Substitutions in a nanobody against a Hymenobacter BLUF domain protein

The target was a BLUF domain-containing protein from Hymenobacter: MSYHCIVFVSTATIEFGEAELLKLLTQAWALHQEHGITGMMAYSNGRFLQVLEGSQAAVQSVYNNIAADLRHGKLEKLADGPVPHREFAEWHMGFATPPGSRVQLPGFLPLVNLPAAGQIRQLLHDFLALSEEPVR

The starting nanobody, numbered sequentially along its chain, was: QVQLQESGGGLVQAGGSLRLSCAASGISIDSAILAWYRQTPGKQRERIAIIIASYLTKYVDSVKGRFTISRDDAKNTMYLQMNSLIPEDTAVYYCNLRKYVGAIAEEFWGRGTQVTVSS

Backbone model:
Amino acid sequence: MSYHCIVFVSTATIEFGEAELLKLLTQAWALHQEHGITGMMAYSNGRFLQVLEGSQAAVQSVYNNIAADLRHGKLEKLADGPVPHREFAEWHMGFATPPGSRVQLPGFLPLVNLPAAGQIRQLLHDFLALSEEPVR
Amino acid sequence: QVQLQESGGGLVQAGGSLRLSCAASGISIDSAILAWYRQTPGKQRERIAIIIASYLTKYVDSVKGRFTISRDDAKNTMYLQMNSLIPEDTAVYYCNLRKYVGAIAEEFWGRGTQVTVSS
């Protein structure tokens, strides 16, 4: 039996501080618990990266719900396909933080403590270290 | 068969500019993560620029503000614009493509193109 995974990035339409991110995480966790979704997200420089894992139907349904959320736009998938197991099975949704982050909120995890070693962890690392294209 | 082919390298005076291109065949760059690396003799390859999605970019400090990575999905080609070149930029430049299926990425490399910056 296999699962399905979607990985995507998006651009926030509002500014997310720590309180807004915690509220977002709480809402995501409840939705994902209802639909059997696990995953991880990151936020950096006004942009999100999100990983969703579950059955194909549930992942697609939750992705569609997230895509309709007006707090972000410009969604672009980086991965969409079968996976042999959940990489983030213990989190209905977690929040990956960069190395050296001082955030001490429930569900916020330093990148070094993520449970899976693999190519998605590398993508999270690249995303969290990412800066914008230089100004002209 | 997948191939990445760099072009646009060559000899340039310090302070000059070059634009490197990397054309992909046998694979679409759509949804791929694209990067440029460079290598000088005796050193490991260094990733100098990466683009995730349409415009999420990262650069090493030594090239920030001078180099710009971009992509044109319609032409299946990525680019590296290199401005204000200095002799330390002399290297073989390689393009790199990673494309995910689920959580598994396939990775492809170009053959490399020489850039030589004279003082």

All structures and binding effects here were computed, and none has been checked by experiment.

The first design combined Y59H in CDR2 with G102M in CDR3. Tyr59 had no lasting target contact, and Gly102 only grazed the target from Ala79 to Val83. Per the model, binding moved downward from the starting nanobody, which remained the running best. The variant could not be placed reliably. Methionine may have crowded the target, but neither substitution was tested alone.

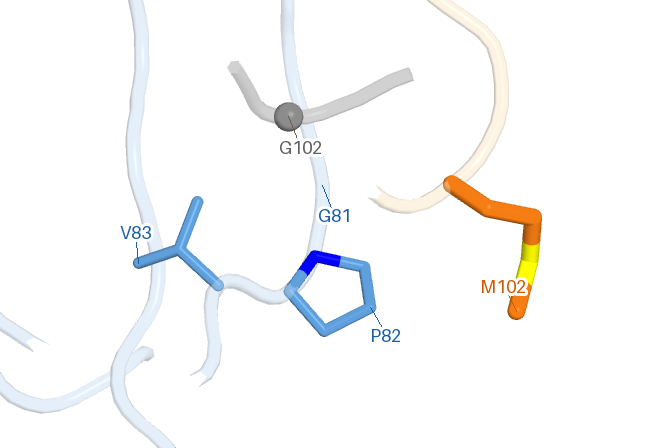
G102M laid onto the earlier pose, with the old residue gray, the new one orange, and target Gly81, Pro82 and Val83 blue. Dashes in these pictures mark polar contacts in a single prediction; the text follows the consensus of the predictions, so the two can differ.

Y100R replaced a CDR3 tyrosine that lay against target Ala79, Gln119, Ile120 and Leu123 and hydrogen-bonded to the Gln119 backbone. The binder was predicted to grip far more loosely than the running best. No dependable pose emerged, but this largely nonpolar patch probably suited an aromatic ring better than a charge.

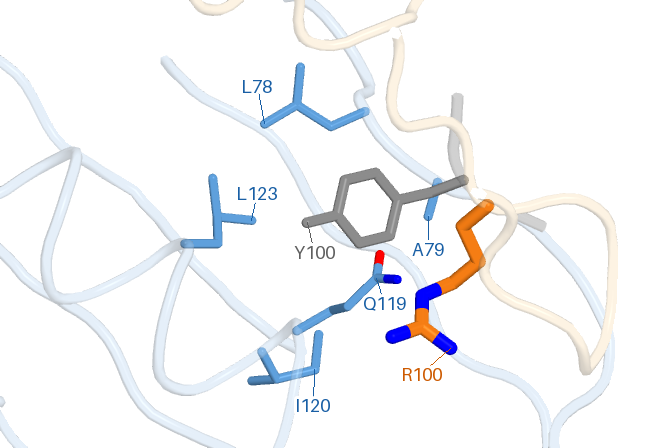
Y100R beside target Ala79, Gln119, Ile120 and Leu123.

A105D changed a CDR3 alanine whose backbone hydrogen-bonded to target Gln119. Against the running best, it ranked lower for predicted binding. Asp105 still touched and hydrogen-bonded to Gln119, and binder Ala103 reached target Pro84, so the contacts did not explain the drop.

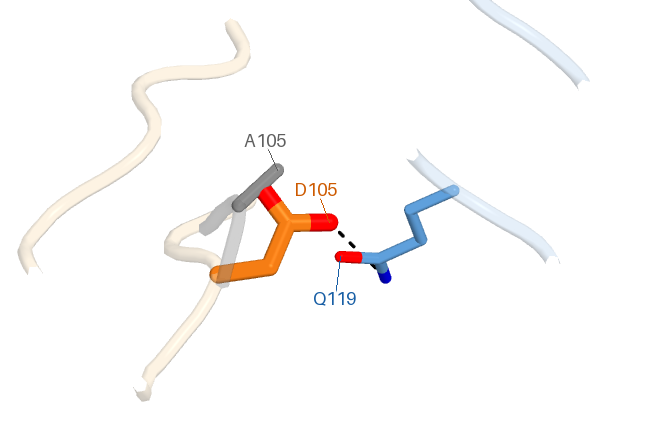
A105D beside target Gln119.

I52D altered a CDR2 isoleucine resting on target Leu78 and Asp126. Modeled binding fell steeply, and the pose was uncertain. A carboxylate would plausibly be repelled by Asp126 and make a poor partner for leucine.

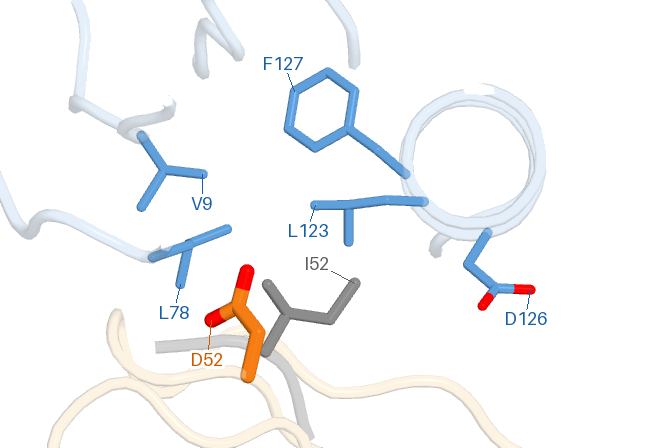
I52D laid onto the earlier pose, near target Leu78, Asp126 and Phe127.

R98H replaced the CDR3 arginine that formed a salt bridge with target Asp126. The expected grip was much looser than the running best's, with no reliable placement. Histidine, shorter and mostly neutral, probably could not maintain that pairing.

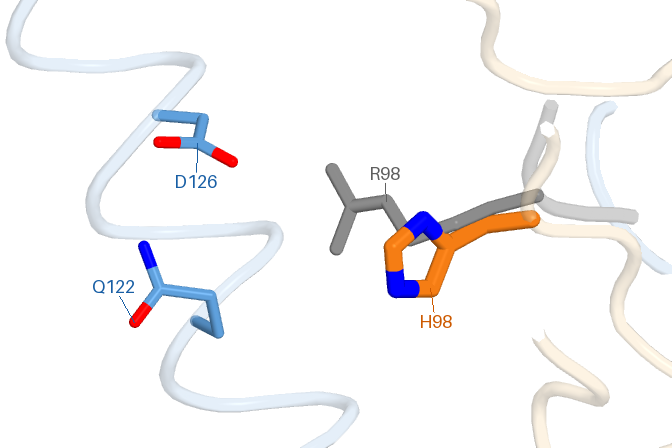
R98H beside target Gln122 and Asp126.

S31R changed a CDR1 serine that hydrogen-bonded to the backbone of target Lys77. It ranked higher for predicted binding and became the running best. Arg31 lay along target Lys77 and Leu78, despite the lysine's like charge. Binder Tyr55 gained contacts with target Glu76 and the Lys74 backbone, and binder Ala103 with Glu87, while binder Tyr100 left Ala79. The added contact may have outweighed the repulsion.

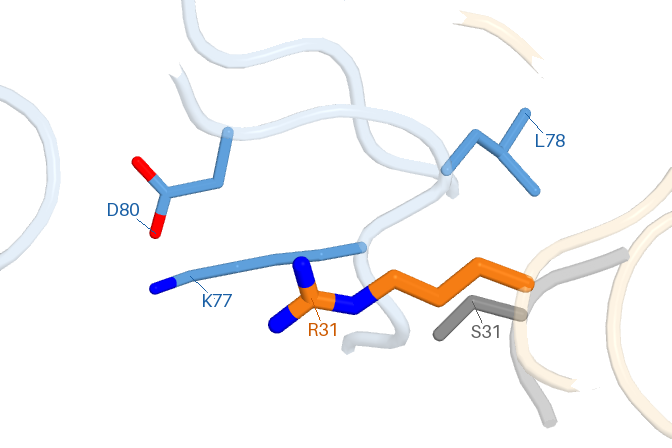
S31R beside target Lys77, Leu78 and Asp80.

Y100R was then tried with Arg31 in place, where the tyrosine touched target Gln119, Ile120 and Leu123 and retained its hydrogen bond. Computed binding moved sharply downward. Again no trustworthy pose formed, suggesting the same mismatch between charge and nonpolar surface.

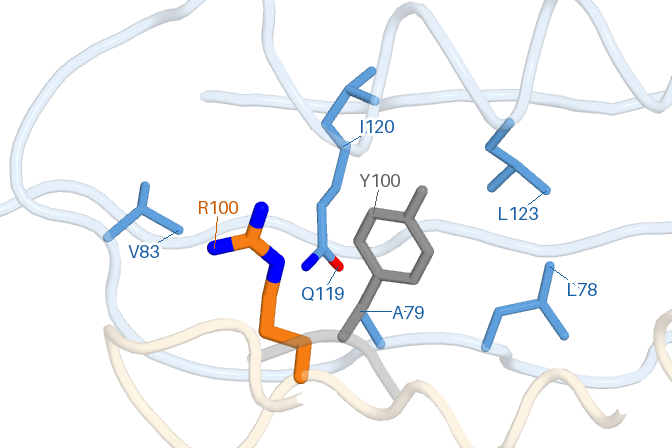
Y100R among target Leu78, Val83, Gln119, Ile120 and Leu123.

A53S added a hydroxyl to a CDR2 alanine touching target Glu76. The predicted grip was about as tight as the running best's, and alanine stayed. Ser53 hydrogen-bonded to Glu76 and binder Tyr55 gained contacts, but Arg31 came away from the target, so gains and losses may have canceled.

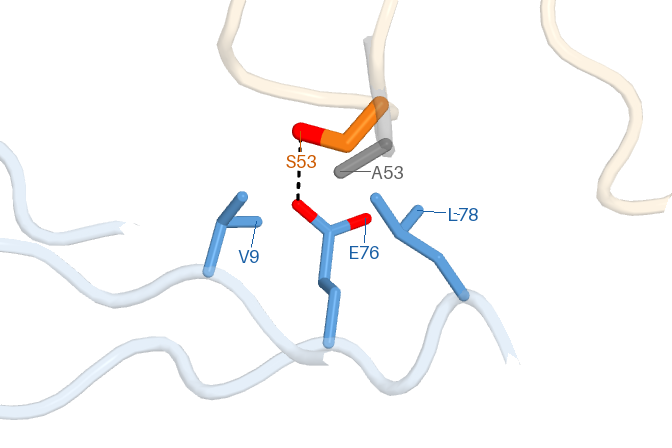
A53S beside target Val9, Glu76 and Leu78.

I52P returned to the isoleucine against target Leu78 and Asp126. It ranked below the running best for modeled binding. Pro52 only brushed Leu78, and binder Arg31 lost its contacts. New contacts elsewhere apparently could not make up for the missing hydrophobic bulk or proline's backbone constraint.

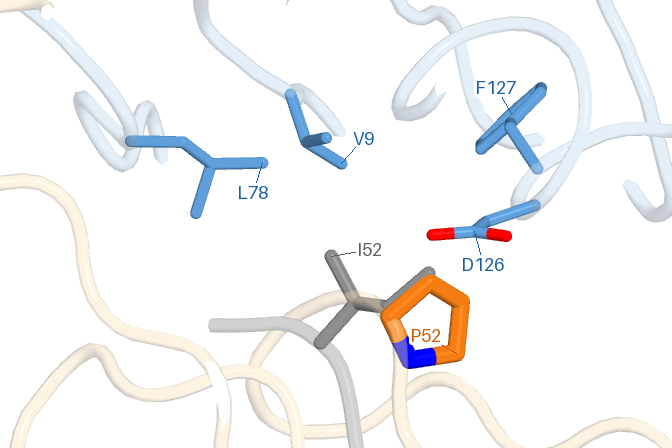
I52P beside target Val9, Leu78, Asp126 and Phe127.

K58E in CDR2 came with G102Y in CDR3. Lys58 had touched target Ala129, while Gly102 skimmed residues including target Val7, Val83 and Ile120. Per the model, binding dropped a long way. Glu58 scarcely reached target Leu130, Tyr102 met target Pro82, and binder Ala103 lost target Glu87 and Ile120. Either an acid near the target's acidic tail or a bulky ring displacing CDR3 could have been responsible.

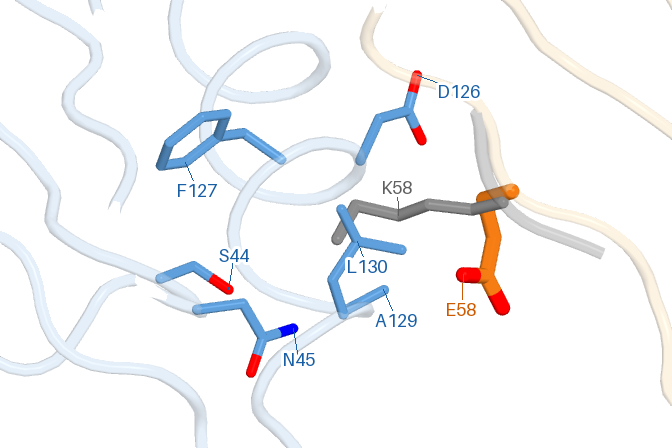
K58E near target Ser44, Phe127, Ala129 and Leu130.

Y100S put a small polar residue in place of the ring against target Gln119, Ile120 and Leu123. The binder was expected to hold far more loosely than the running best. Ser100 made no persistent contact, and binder Ala103 lost target Glu87 and Ile120. The ring likely both covered the helix and steadied its own loop.

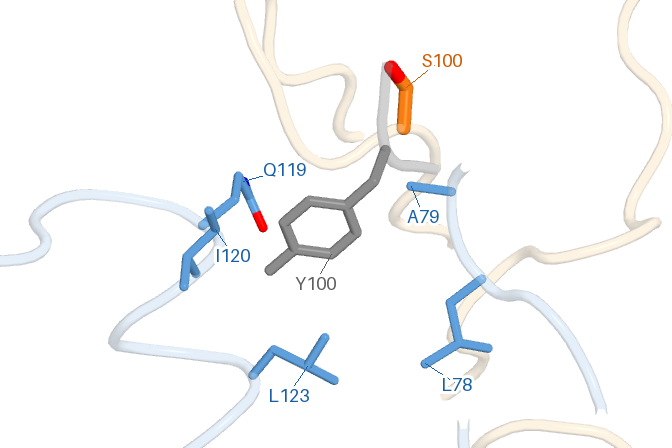
Y100S beside target Gln119, Ile120 and Leu123.

Y55D replaced a CDR2 tyrosine that leaned on target Arg47 and Glu76 and hydrogen-bonded to the Lys74 backbone. It ranked higher for computed binding and joined S31R in the running best. Asp55 formed salt bridges with target Arg47 and Lys74, which probably outweighed repulsion from Glu76. The pose shifted, giving binder Gly102 a backbone hydrogen bond with target Asp80 while Arg31 lost its target contacts.

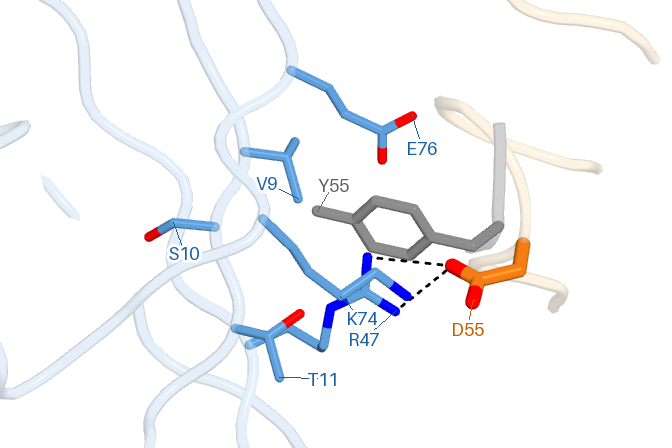
Y55D among target Arg47, Lys74 and Glu76.

I104N changed a CDR3 isoleucine that only grazed target Gln119. Predicted binding moved neither clearly up nor down, and isoleucine stayed. Asn104 was equally peripheral, which probably explained the indifference.

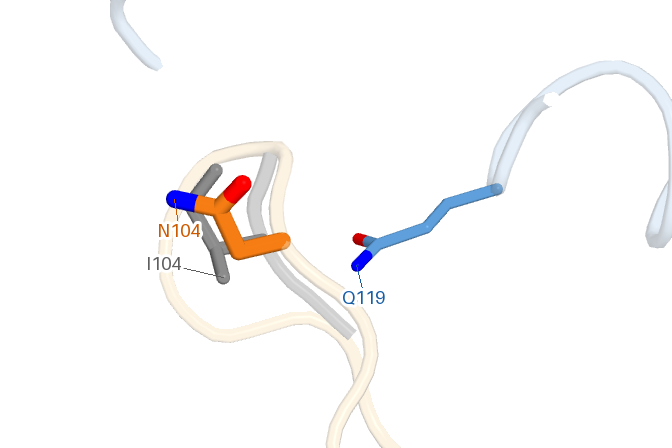
I104N near target Gln119.

I52R and K58L were made together in CDR2. Ile52 then touched target Leu78, Asp126 and Phe127, while Lys58 lay against Phe127 and hydrogen-bonded to its backbone. The modeled grip was far looser than the running best's, and no pose was convincing. Burying a charge at position 52 would fit the I52D result, though losing the lysine may also have mattered.

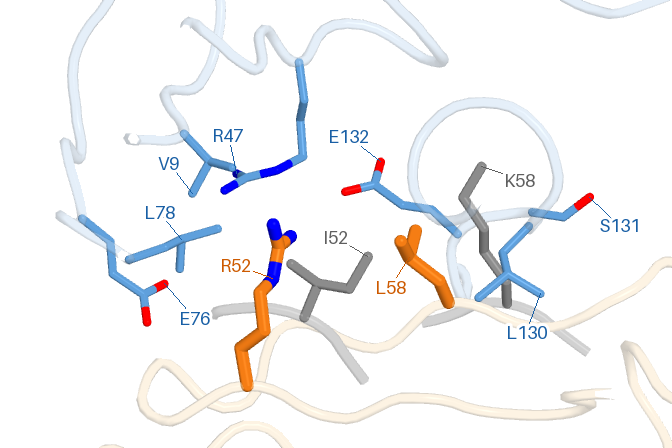
K58L and I52R near target Val9, Leu78, Leu130 and Glu132.

Y100Q exchanged the tyrosine, then contacting target Ala79, Gln119, Ile120 and Leu123, for an amide. It ranked below the running best for predicted binding. In a shifted pose, Gln100 kept only Ala79 and lacked the hydrogen bond to Gln119. Like arginine and serine, glutamine seemed unable to stand in for the ring.

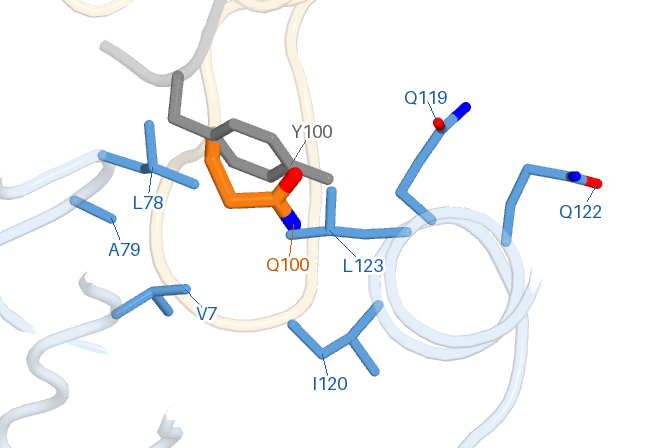
Y100Q beside target Ala79, Gln119, Ile120 and Leu123.

I33V in CDR1 was paired with L56I in CDR2. Ile33 had touched target Leu123, and Leu56 target Arg47 and Phe127. Modeled binding moved upward, and both were carried forward. Those contacts survived, and Ile56 added target Val9. The pose shifted, returning binder Arg31 to target Lys77 and Leu78 but breaking binder Arg98's salt bridge with Asp126. A closer hydrophobic fit was plausible, though neither substitution could be credited alone.

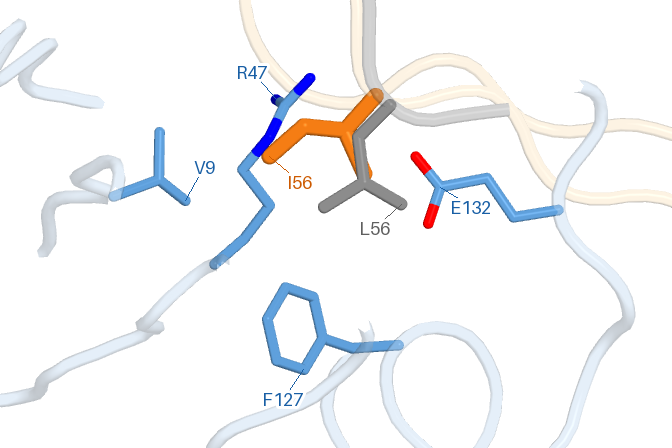
L56I beside target Val9, Arg47 and Phe127.

A53H enlarged the alanine against target Glu76. The binder was predicted to grip more loosely than the running best. His53 hydrogen-bonded to target Glu76 and the Lys77 backbone and touched Leu78, which binder Arg31 lost. The extra contacts did not explain the decline, though crowding would fit with the smaller serine being tolerated.

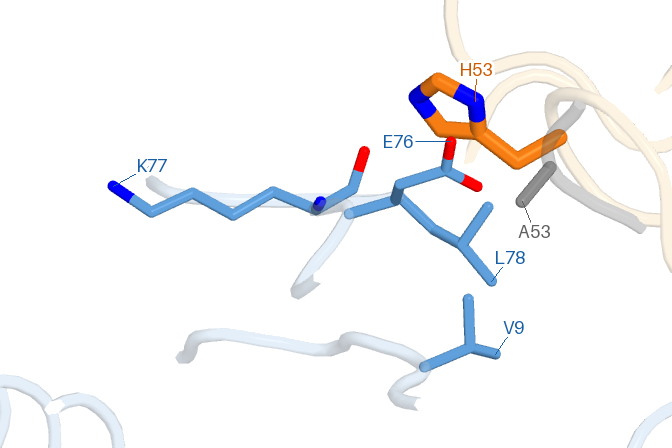
A53H beside target Glu76, Lys77 and Leu78.

The overall best carried S31R, I33V, Y55D and L56I, had a confidently modeled interface, and ranked far above the start for predicted binding: QVQLQESGGGLVQAGGSLRLSCAASGISIDRAVLAWYRQTPGKQRERIAIIIASDITKYVDSVKGRFTISRDDAKNTMYLQMNSLIPEDTAVYYCNLRKYVGAIAEEFWGRGTQVTVSS

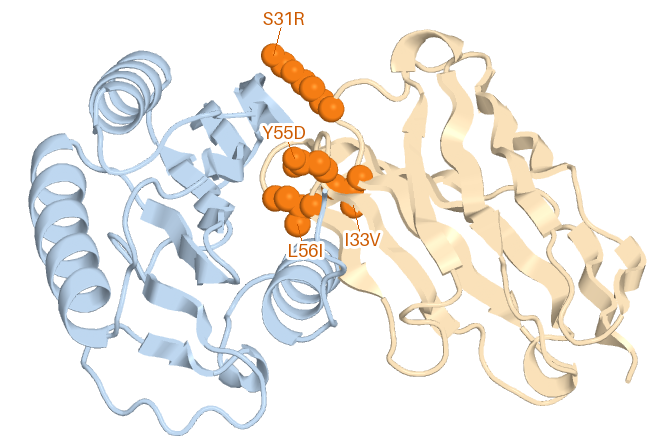
The final complex, with the target pale blue, the binder pale orange and the substituted side chains as orange spheres.

Taken together, the predictions favored a hydrophobic center on the binder: aromatic Tyr100 against target Gln119, Ile120 and Leu123, and branched Ile52 against target Leu78, Leu123 and Phe127. Aliphatic side chains at binder positions 33 and 56 completed it, covering target Leu123, Val9 and Phe127.

Around that center, they favored an acid at binder position 55 facing target Arg47, arginine at 31 along the target's Lys77 strand, and a small residue at 53, next to the hydrogen bonds from binder Ser54 to target Glu76. In the final model, the binder's own framework Arg47 paired with target Asp126, and its Lys58 with target Glu132. Arginine was strongly preferred to histidine at 98, although it ended up against target Gln122 without its salt bridge, while position 104 tolerated a polar replacement.

The predictions argued against trading Tyr100 for a polar or charged residue, putting aspartate or proline at 52, histidine at 53 or aspartate at 105. Arginine at 52, bulk at 102 and replacements for Lys58 or Tyr59 also looked unfavorable, but were seen only in paired substitutions.